The target was cystatin-like protein isoform X1 from Biomphalaria.

Target sequence: MKSVLLLMLTVAHYTSASSAGSERQYETTLLDPYVVFAMTAINDYFCEKGDDSPRAALRLVKATCQLVAGNLYRFIIEVSGGQTIDECTVKVWSRPWLPKQEATKTTVLDCVPKI

Starting nanobody (VHH), numbered sequentially along the chain: QVQLVESGGGLVQAGGSLRLSCAASGLTFSILTMAWFRRAPGKEREFVAAILLLIEQMYYADSVKGRFTISRDHAKNTVSLQMNSLRPEDTAVYYCAASEFFFSFGSVRPKRFAYWGQGTRVTVSA

Co-folded model of the target and the binder:
Amino acid sequence: MKSVLLLMLTVAHYTSASSAGSERQYETTLLDPYVVFAMTAINDYFCEKGDDSPRAALRLVKATCQLVAGNLYRFIIEVSGGQTIDECTVKVWSRPWLPKQEATKTTVLDCVPKI
Amino acid sequence: QVQLVESGGGLVQAGGSLRLSCAASGLTFSILTMAWFRRAPGKEREFVAAILLLIEQMYYADSVKGRFTISRDHAKNTVSLQMNSLRPEDTAVYYCAASEFFFSFGSVRPKRFAYWGQGTRVTVSA
Repeated sequence: MKSVLLLMLTVAHYTSASSAGSERQYETTLLDPYVVFAMTAINDYFCEKGDDSPRAALRLVKATCQLVAGNLYRFIIEVSGGQTIDECTVKVWSRPWLPKQEATKTTVLDCVPKI
Repeated sequence: QVQLVESGGGLVQAGGSLRLSCAASGLTFSILTMAWFRRAPGKEREFVAAILLLIEQMYYADSVKGRFTISRDHAKNTVSLQMNSLRPEDTAVYYCAASEFFFSFGSVRPKRFAYWGQGTRVTVSA
């Protein structure tokens, strides 16, 4: 009985955890509103590290979308304007049913120099 | 090569409204962010509101949320600040600023903007 209950709990937990959609390619350009949100976050990221040299997007290296509570976009963006060209990895979480000020949350995972 | 001219400042009673306008001219095609800053007597410039021109995303300082609205006139290169429910502490010189880069509320600092107007004075009497 305990082993069957543990299996049912793990299965239920697993199915709940996998309710999100698959991550898939997101066909877009640098003019995408969510790329604009990503660029604001990239410039905040460098500013917070004491680097006030503004970055501009050079190229959208990768873009994916995953259906969650809303949409979770992942971008890899090549940016210029600093001492190096950097590749930045950014997540943008869109829940468009929320008030506009709360609808989009953006997180920079990292920015690394591209050699 | 970008010139910004503010207008609409003046004297208003507390609780009243004013609308500021900022006209941009010159080589404006590269401008991606416009913002309003203000300087109260004896203080440094502080952020008021910003707009990302491509997507019209707006940001506001906490002190003005719900009272001030930034907007863009699609027919002109102008950005406006509608100021409602004005308080004496809103008394300041208001500056329009522009940048060729995207910034959010957390990084909208005066030094991130290359272009500035000369300012328009707003006085809110009790």

Every structure and binding outcome here came from prediction, and nothing was measured.

Trial 1 made the replacement K111S in CDR3 of the starting nanobody, which served as the first reference. K111 had rested against target D52 and formed a salt bridge with it. The variant ranked about the same, and the reference was unchanged. S111 had no steady contact with the target, and binder S107 lost its backbone hydrogen bond to target D44. The salt bridge apparently contributed little, as is common when a charge pair must compete with water.

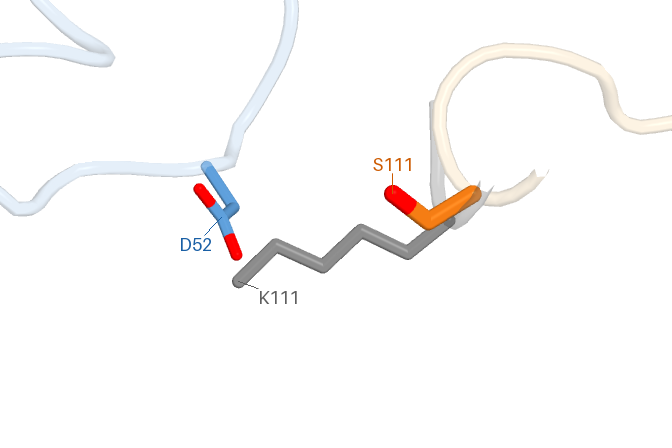
K111S beside target D52, with the old side chain in gray, the new one in orange and the target residue in blue. Only one of the repeated predictions is pictured each time, with dashes for its possible hydrogen bonds; the description keeps to bonds found in a majority of the models.

Trial 2 combined three CDR3 replacements, F103Y/R109N/R112T. F103 had lain against target N43 and P54, while R109 only grazed target C47, and R112 made marginal contact with target N43, C47, D52 and P54. The predicted effect was strongly negative, and none of the three was kept. The variant could not be placed on the target with confidence, so its contacts could not be read. Removing two positive charges near an acidic part of the target may have mattered, as may the added hydroxyl at 103, but the trial did not separate these causes.

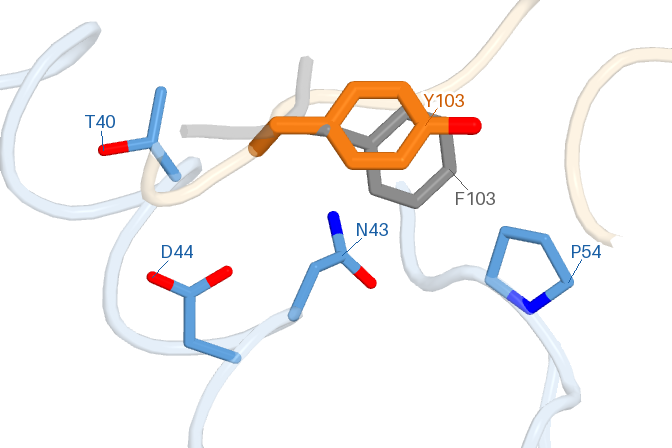
F103Y with target T40, N43, D44 and P54, the variant superimposed on the earlier design's pose.

Trial 3 tested Q57Y in CDR2, where the glutamine had touched target F37. The result was a large predicted gain, and this variant became the reference. Y57 kept the contact with F37, a helix residue, and also reached K100 in a target loop. Elsewhere, binder L54 came against target L31, and binder E56 lost its backbone hydrogen bond to K100. A broad aromatic ring probably suited this site because it could cover both the phenyl ring of F37 and the hydrocarbon part of the lysine.

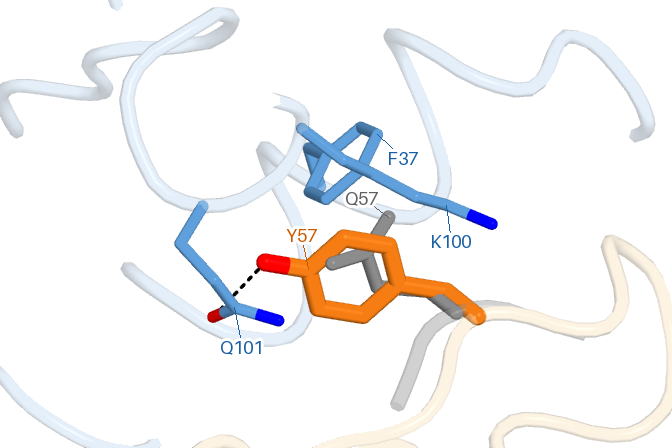
Q57Y with target F37, K100 and Q101.

Trial 4 introduced S107K in CDR3. The serine had sat against target D44 and C47, hydrogen bonding to D44 through both its backbone and its side chain. This variant ranked far worse than the reference and was set aside. K107 held no stable contact with the target. Although a lysine might seem a natural partner for an aspartate, the position probably required a small residue that let the loop approach closely enough to make both hydrogen bonds.

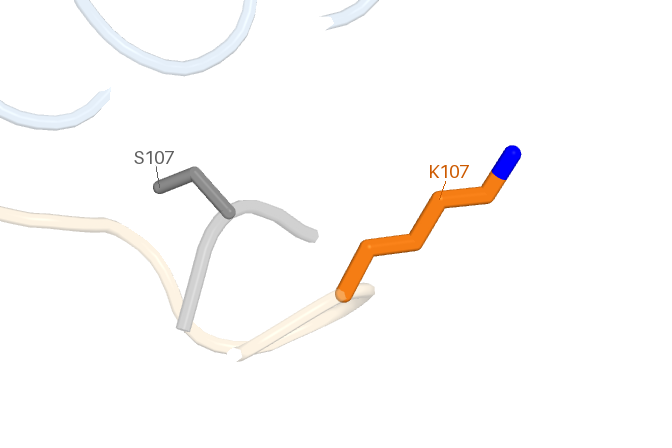
S107K, with the old binder superimposed on the new pose and no target residue near enough to be drawn.

In trial 5, Y57V replaced the CDR2 tyrosine that lay against target F37 and K100. A large predicted loss followed, so the tyrosine stayed. V57 still touched F37 but no longer reached K100, and in CDR3, binder R112 lost the contact with target C47 and the salt bridge with target D52 that it had in the reference. Valine was probably too short to span the site, and the changes in CDR3 suggested that position 57 also affected how the rest of the nanobody was seated.

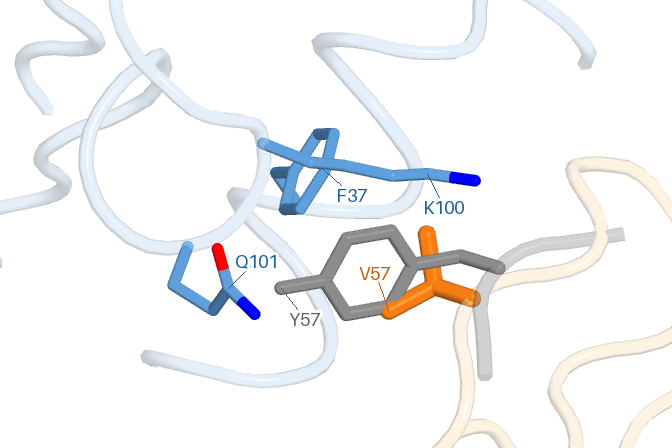
Y57V with target F37, K100 and Q101.

Trial 6 made S104K at a CDR3 serine that had hydrogen bonded to target D44. The replacement was expected to hurt binding and was not carried forward. K104 leaned against target T40 and made neither a hydrogen bond nor a salt bridge with D44, while binder R112 lost its salt bridge with target D52. A short, well-placed hydroxyl seemed to serve this part of the helix better than a positive charge at the end of a long, flexible chain.

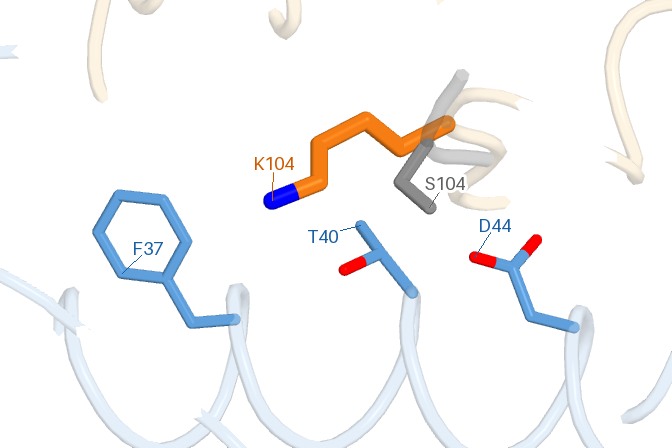
S104K with target F37, T40 and D44.

Trial 7 tested Y57I, again at the binder tyrosine that contacted target F37 and K100. The variant ranked far worse, leaving the reference as it was. No reliable binding arrangement emerged, so there were no new contacts to explain the result. Taken with Y57V, it suggested that hydrophobicity alone was not enough here, and that a side chain branched close to the backbone could not stand in for a flat ring.

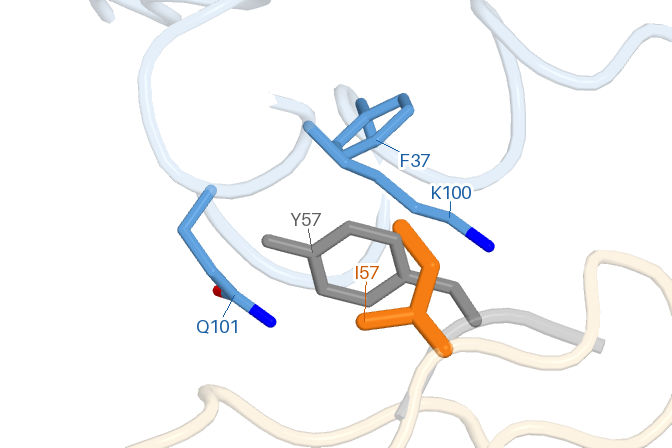
Y57I with target F37, K100 and Q101.

Trial 8 made F102Y in CDR3. In the reference, the phenylalanine had touched target V36 and M39, and its backbone had hydrogen bonded to target N43. The predicted effect was positive, and the variant became the new reference. Y102 retained all of these interactions and also contacted target T40. No hydrogen bond to the target appeared for the new hydroxyl, so the benefit may have come from a closer fit of the ring along the helix, though the contacts gave only a partial explanation.

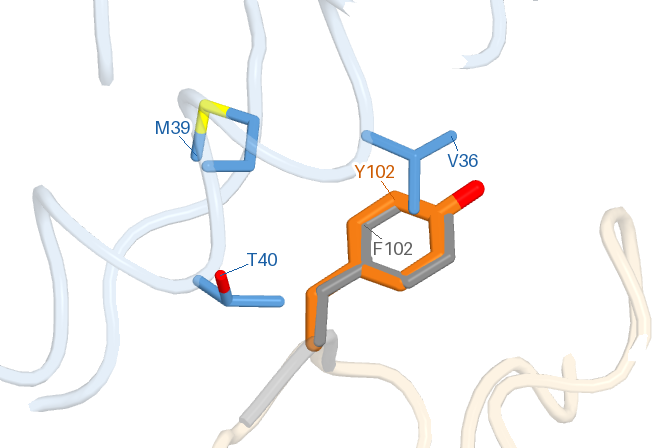
F102Y with target V36, M39 and T40.

Trial 9 combined F103L/K111S/R112F in CDR3. F103 had touched target N43 and P54, K111 had formed a salt bridge with target D52, and R112 had lain against target C47 and D52 with its own salt bridge to the latter. The combination ranked better, and all three replacements entered the reference.

L103 kept only the N43 contact, S111 had no steady partner, and F112 lay across target C47, D52 and P54. The surrounding loop also adjusted: binder S104 met target T40, binder G106 gained a backbone hydrogen bond to target D44, and binder S107 met target N43, while binder Y102 lost its contact with T40. One reading was that the ring at 112 took over the covering of P54 while the smaller residue at 103 let CDR3 settle closer to the helix. No single replacement could be credited, although K111S alone had been neutral in the starting design. The salt bridges from 111 and 112 were evidently dispensable in this combination.

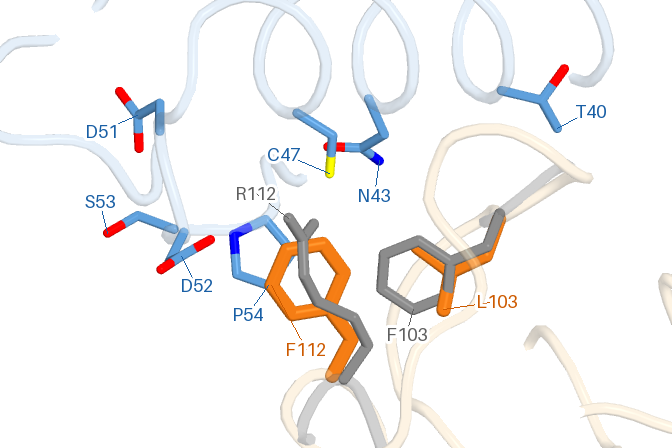
R112F and F103L with target T40, N43, C47 and the stretch from D51 to P54.

Trial 10 tested I55M in CDR2, where the isoleucine had covered target P33, V36 and F37. The predicted effect was neutral, and the reference kept I55. M55 touched the same residues. This nonpolar patch on the helix appeared to accept a flexible, unbranched hydrophobic side chain about as readily as a branched one.

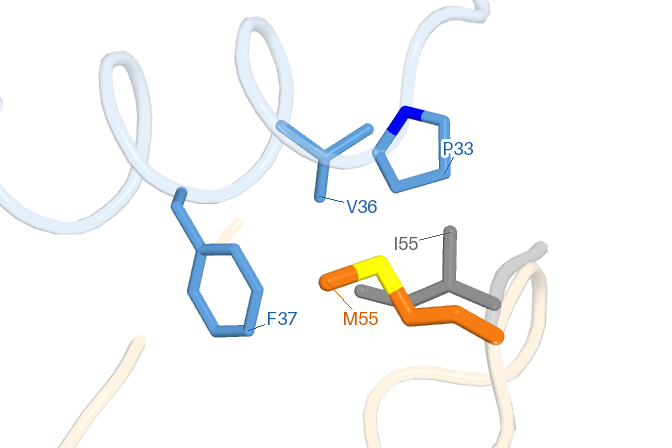
I55M with target P33, V36 and F37.

Trial 11 changed both loops with I55G/L103T/F112M. On the target, I55 had contacted P33, V36 and F37, L103 had contacted N43, and F112 had contacted C47, D52 and P54. The predicted loss was large, and the variant was dropped. Its position on the target was too uncertain for contacts to be assigned. Glycine removed the side chain at 55, threonine made 103 smaller and more polar, and methionine removed the ring at 112. Losing nonpolar surface at several sites at once was a plausible cause, but the share of each replacement remained unknown.

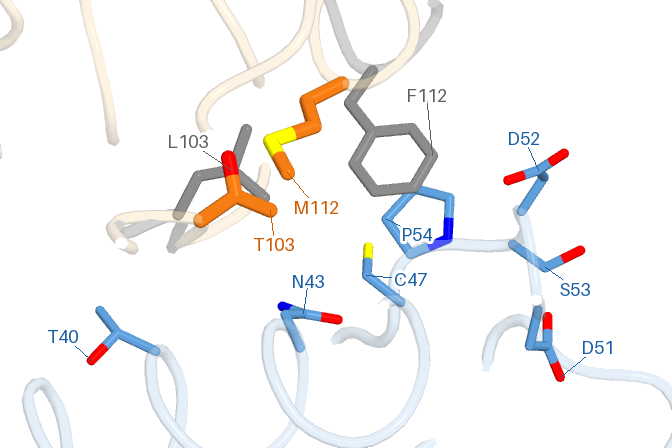
F112M and L103T with target T40, N43, C47 and D51 to P54, the variant superimposed on the earlier design's pose.

Trial 12 made Y57F, removing the hydroxyl from the binder ring that rested against target F37 and K100. The ranking was essentially unchanged, and Y57 was retained. F57 preserved both contacts and added one with target Q101. Since glutamine, valine and isoleucine had each ranked far below tyrosine, the aromatic ring was probably the important feature at this position, with the hydroxyl adding little.

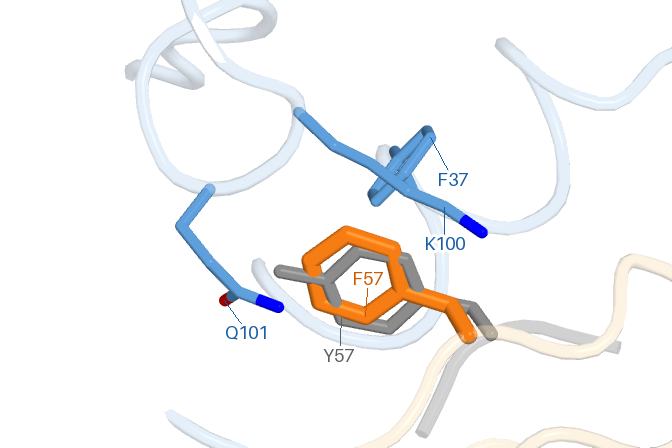
Y57F with target F37, K100 and Q101.

In trial 13, I55F put a ring in place of the CDR2 isoleucine that touched target P33, V36 and F37. It was expected neither to help nor to hurt, and the reference stood. F55 covered the same patch, and binder Y57 gained a hydrogen bond to the backbone of target K100. With isoleucine, methionine and phenylalanine ranking alike, the exact shape of the hydrophobic side chain at 55 seemed to matter little.

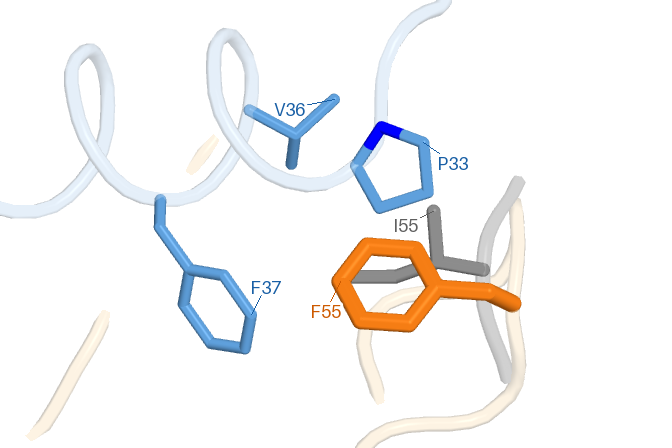
I55F with target P33, V36 and F37.

Trial 14 tested F105H at a CDR3 residue that had only brushed target D44. The variant ranked about level with the reference and was not adopted. H105 likewise made only glancing contact with D44. The side chain probably contributed little to the interface, even though its neighbours in the loop hydrogen bonded to that aspartate.

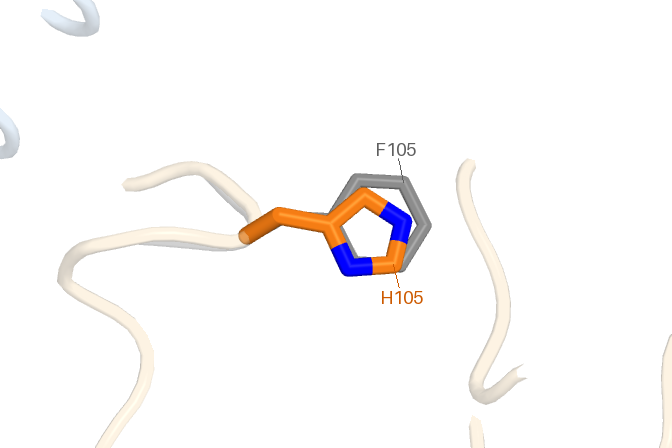
F105H, with no target residue near enough to be drawn.

Trial 15 made F112Y in CDR3, where the phenylalanine had lain across target C47, D52 and P54. There was no clear predicted gain or loss, so F112 stayed. Y112 kept those contacts and added a hydrogen bond to the backbone of target D51. The new bond may only have repaid the cost of taking the hydroxyl out of water, leaving the two rings roughly equivalent.

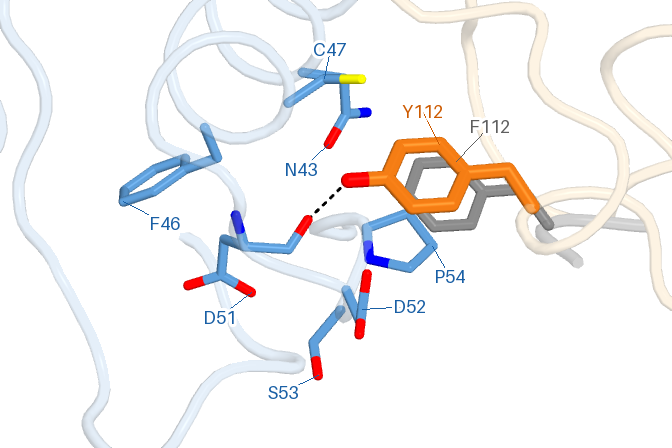
F112Y with target N43, F46, C47 and the stretch from D51 to P54.

The best design overall was the reference established in trial 9, which carried Q57Y/F102Y/F103L/K111S/R112F. It ranked far better than the starting nanobody, and its interface was predicted with confidence.

Final sequence: QVQLVESGGGLVQAGGSLRLSCAASGLTFSILTMAWFRRAPGKEREFVAAILLLIEYMYYADSVKGRFTISRDHAKNTVSLQMNSLRPEDTAVYYCAASEFYLSFGSVRPSFFAYWGQGTRVTVSA

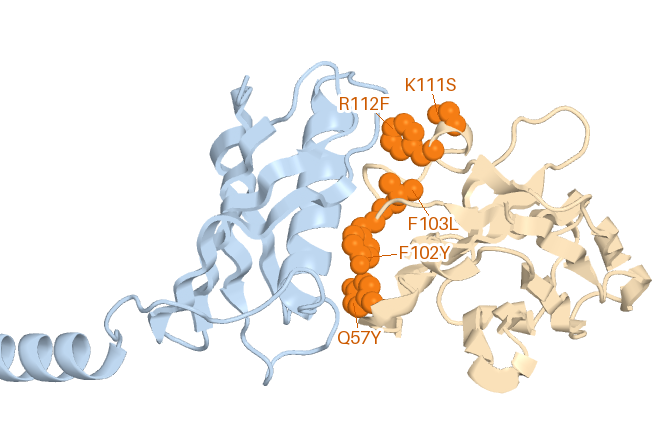
The whole final complex, with the target in pale blue, the binder in pale orange and the side chains that differ from the start as orange spheres.

The predictions favored a binder that covered the target helix from P33 to C47 and reached the loops beside it. In CDR2, the clearest preference was for an aromatic ring at 57, either tyrosine or phenylalanine, against target F37 and K100. Binder position 55 accepted any of three sizeable hydrophobic side chains over target P33, V36 and F37. Binder L52 and L54 added contacts with target T40 and L31, respectively, but were never varied.

In CDR3, the predictions favored tyrosine over phenylalanine at 102, against target V36 and M39, and small hydrogen-bonding residues around target D44, supplied by S104, S107 and the backbone of G106. Leucine at 103 and an aromatic ring at 112, the latter over target C47, D52 and P54, were favored as part of a combination that also included S111. Binder F101 lay against target P54, R55 and A56, and binder R109 touched target C47 and formed a salt bridge with D52, though neither was tested alone. Positions 105 and 111 tolerated the replacements tried.

The changes to avoid, by these predictions, were glutamine or a branched aliphatic residue at 57, lysine at 104 or 107 despite the nearby negative charge, and the combinations F103Y/R109N/R112T and I55G/L103T/F112M. Extra hydrogen bonds to the target's loops brought no clear predicted benefit. Nonpolar cover at both ends of the site, with small polar residues held close to target D44 between them, ranked best.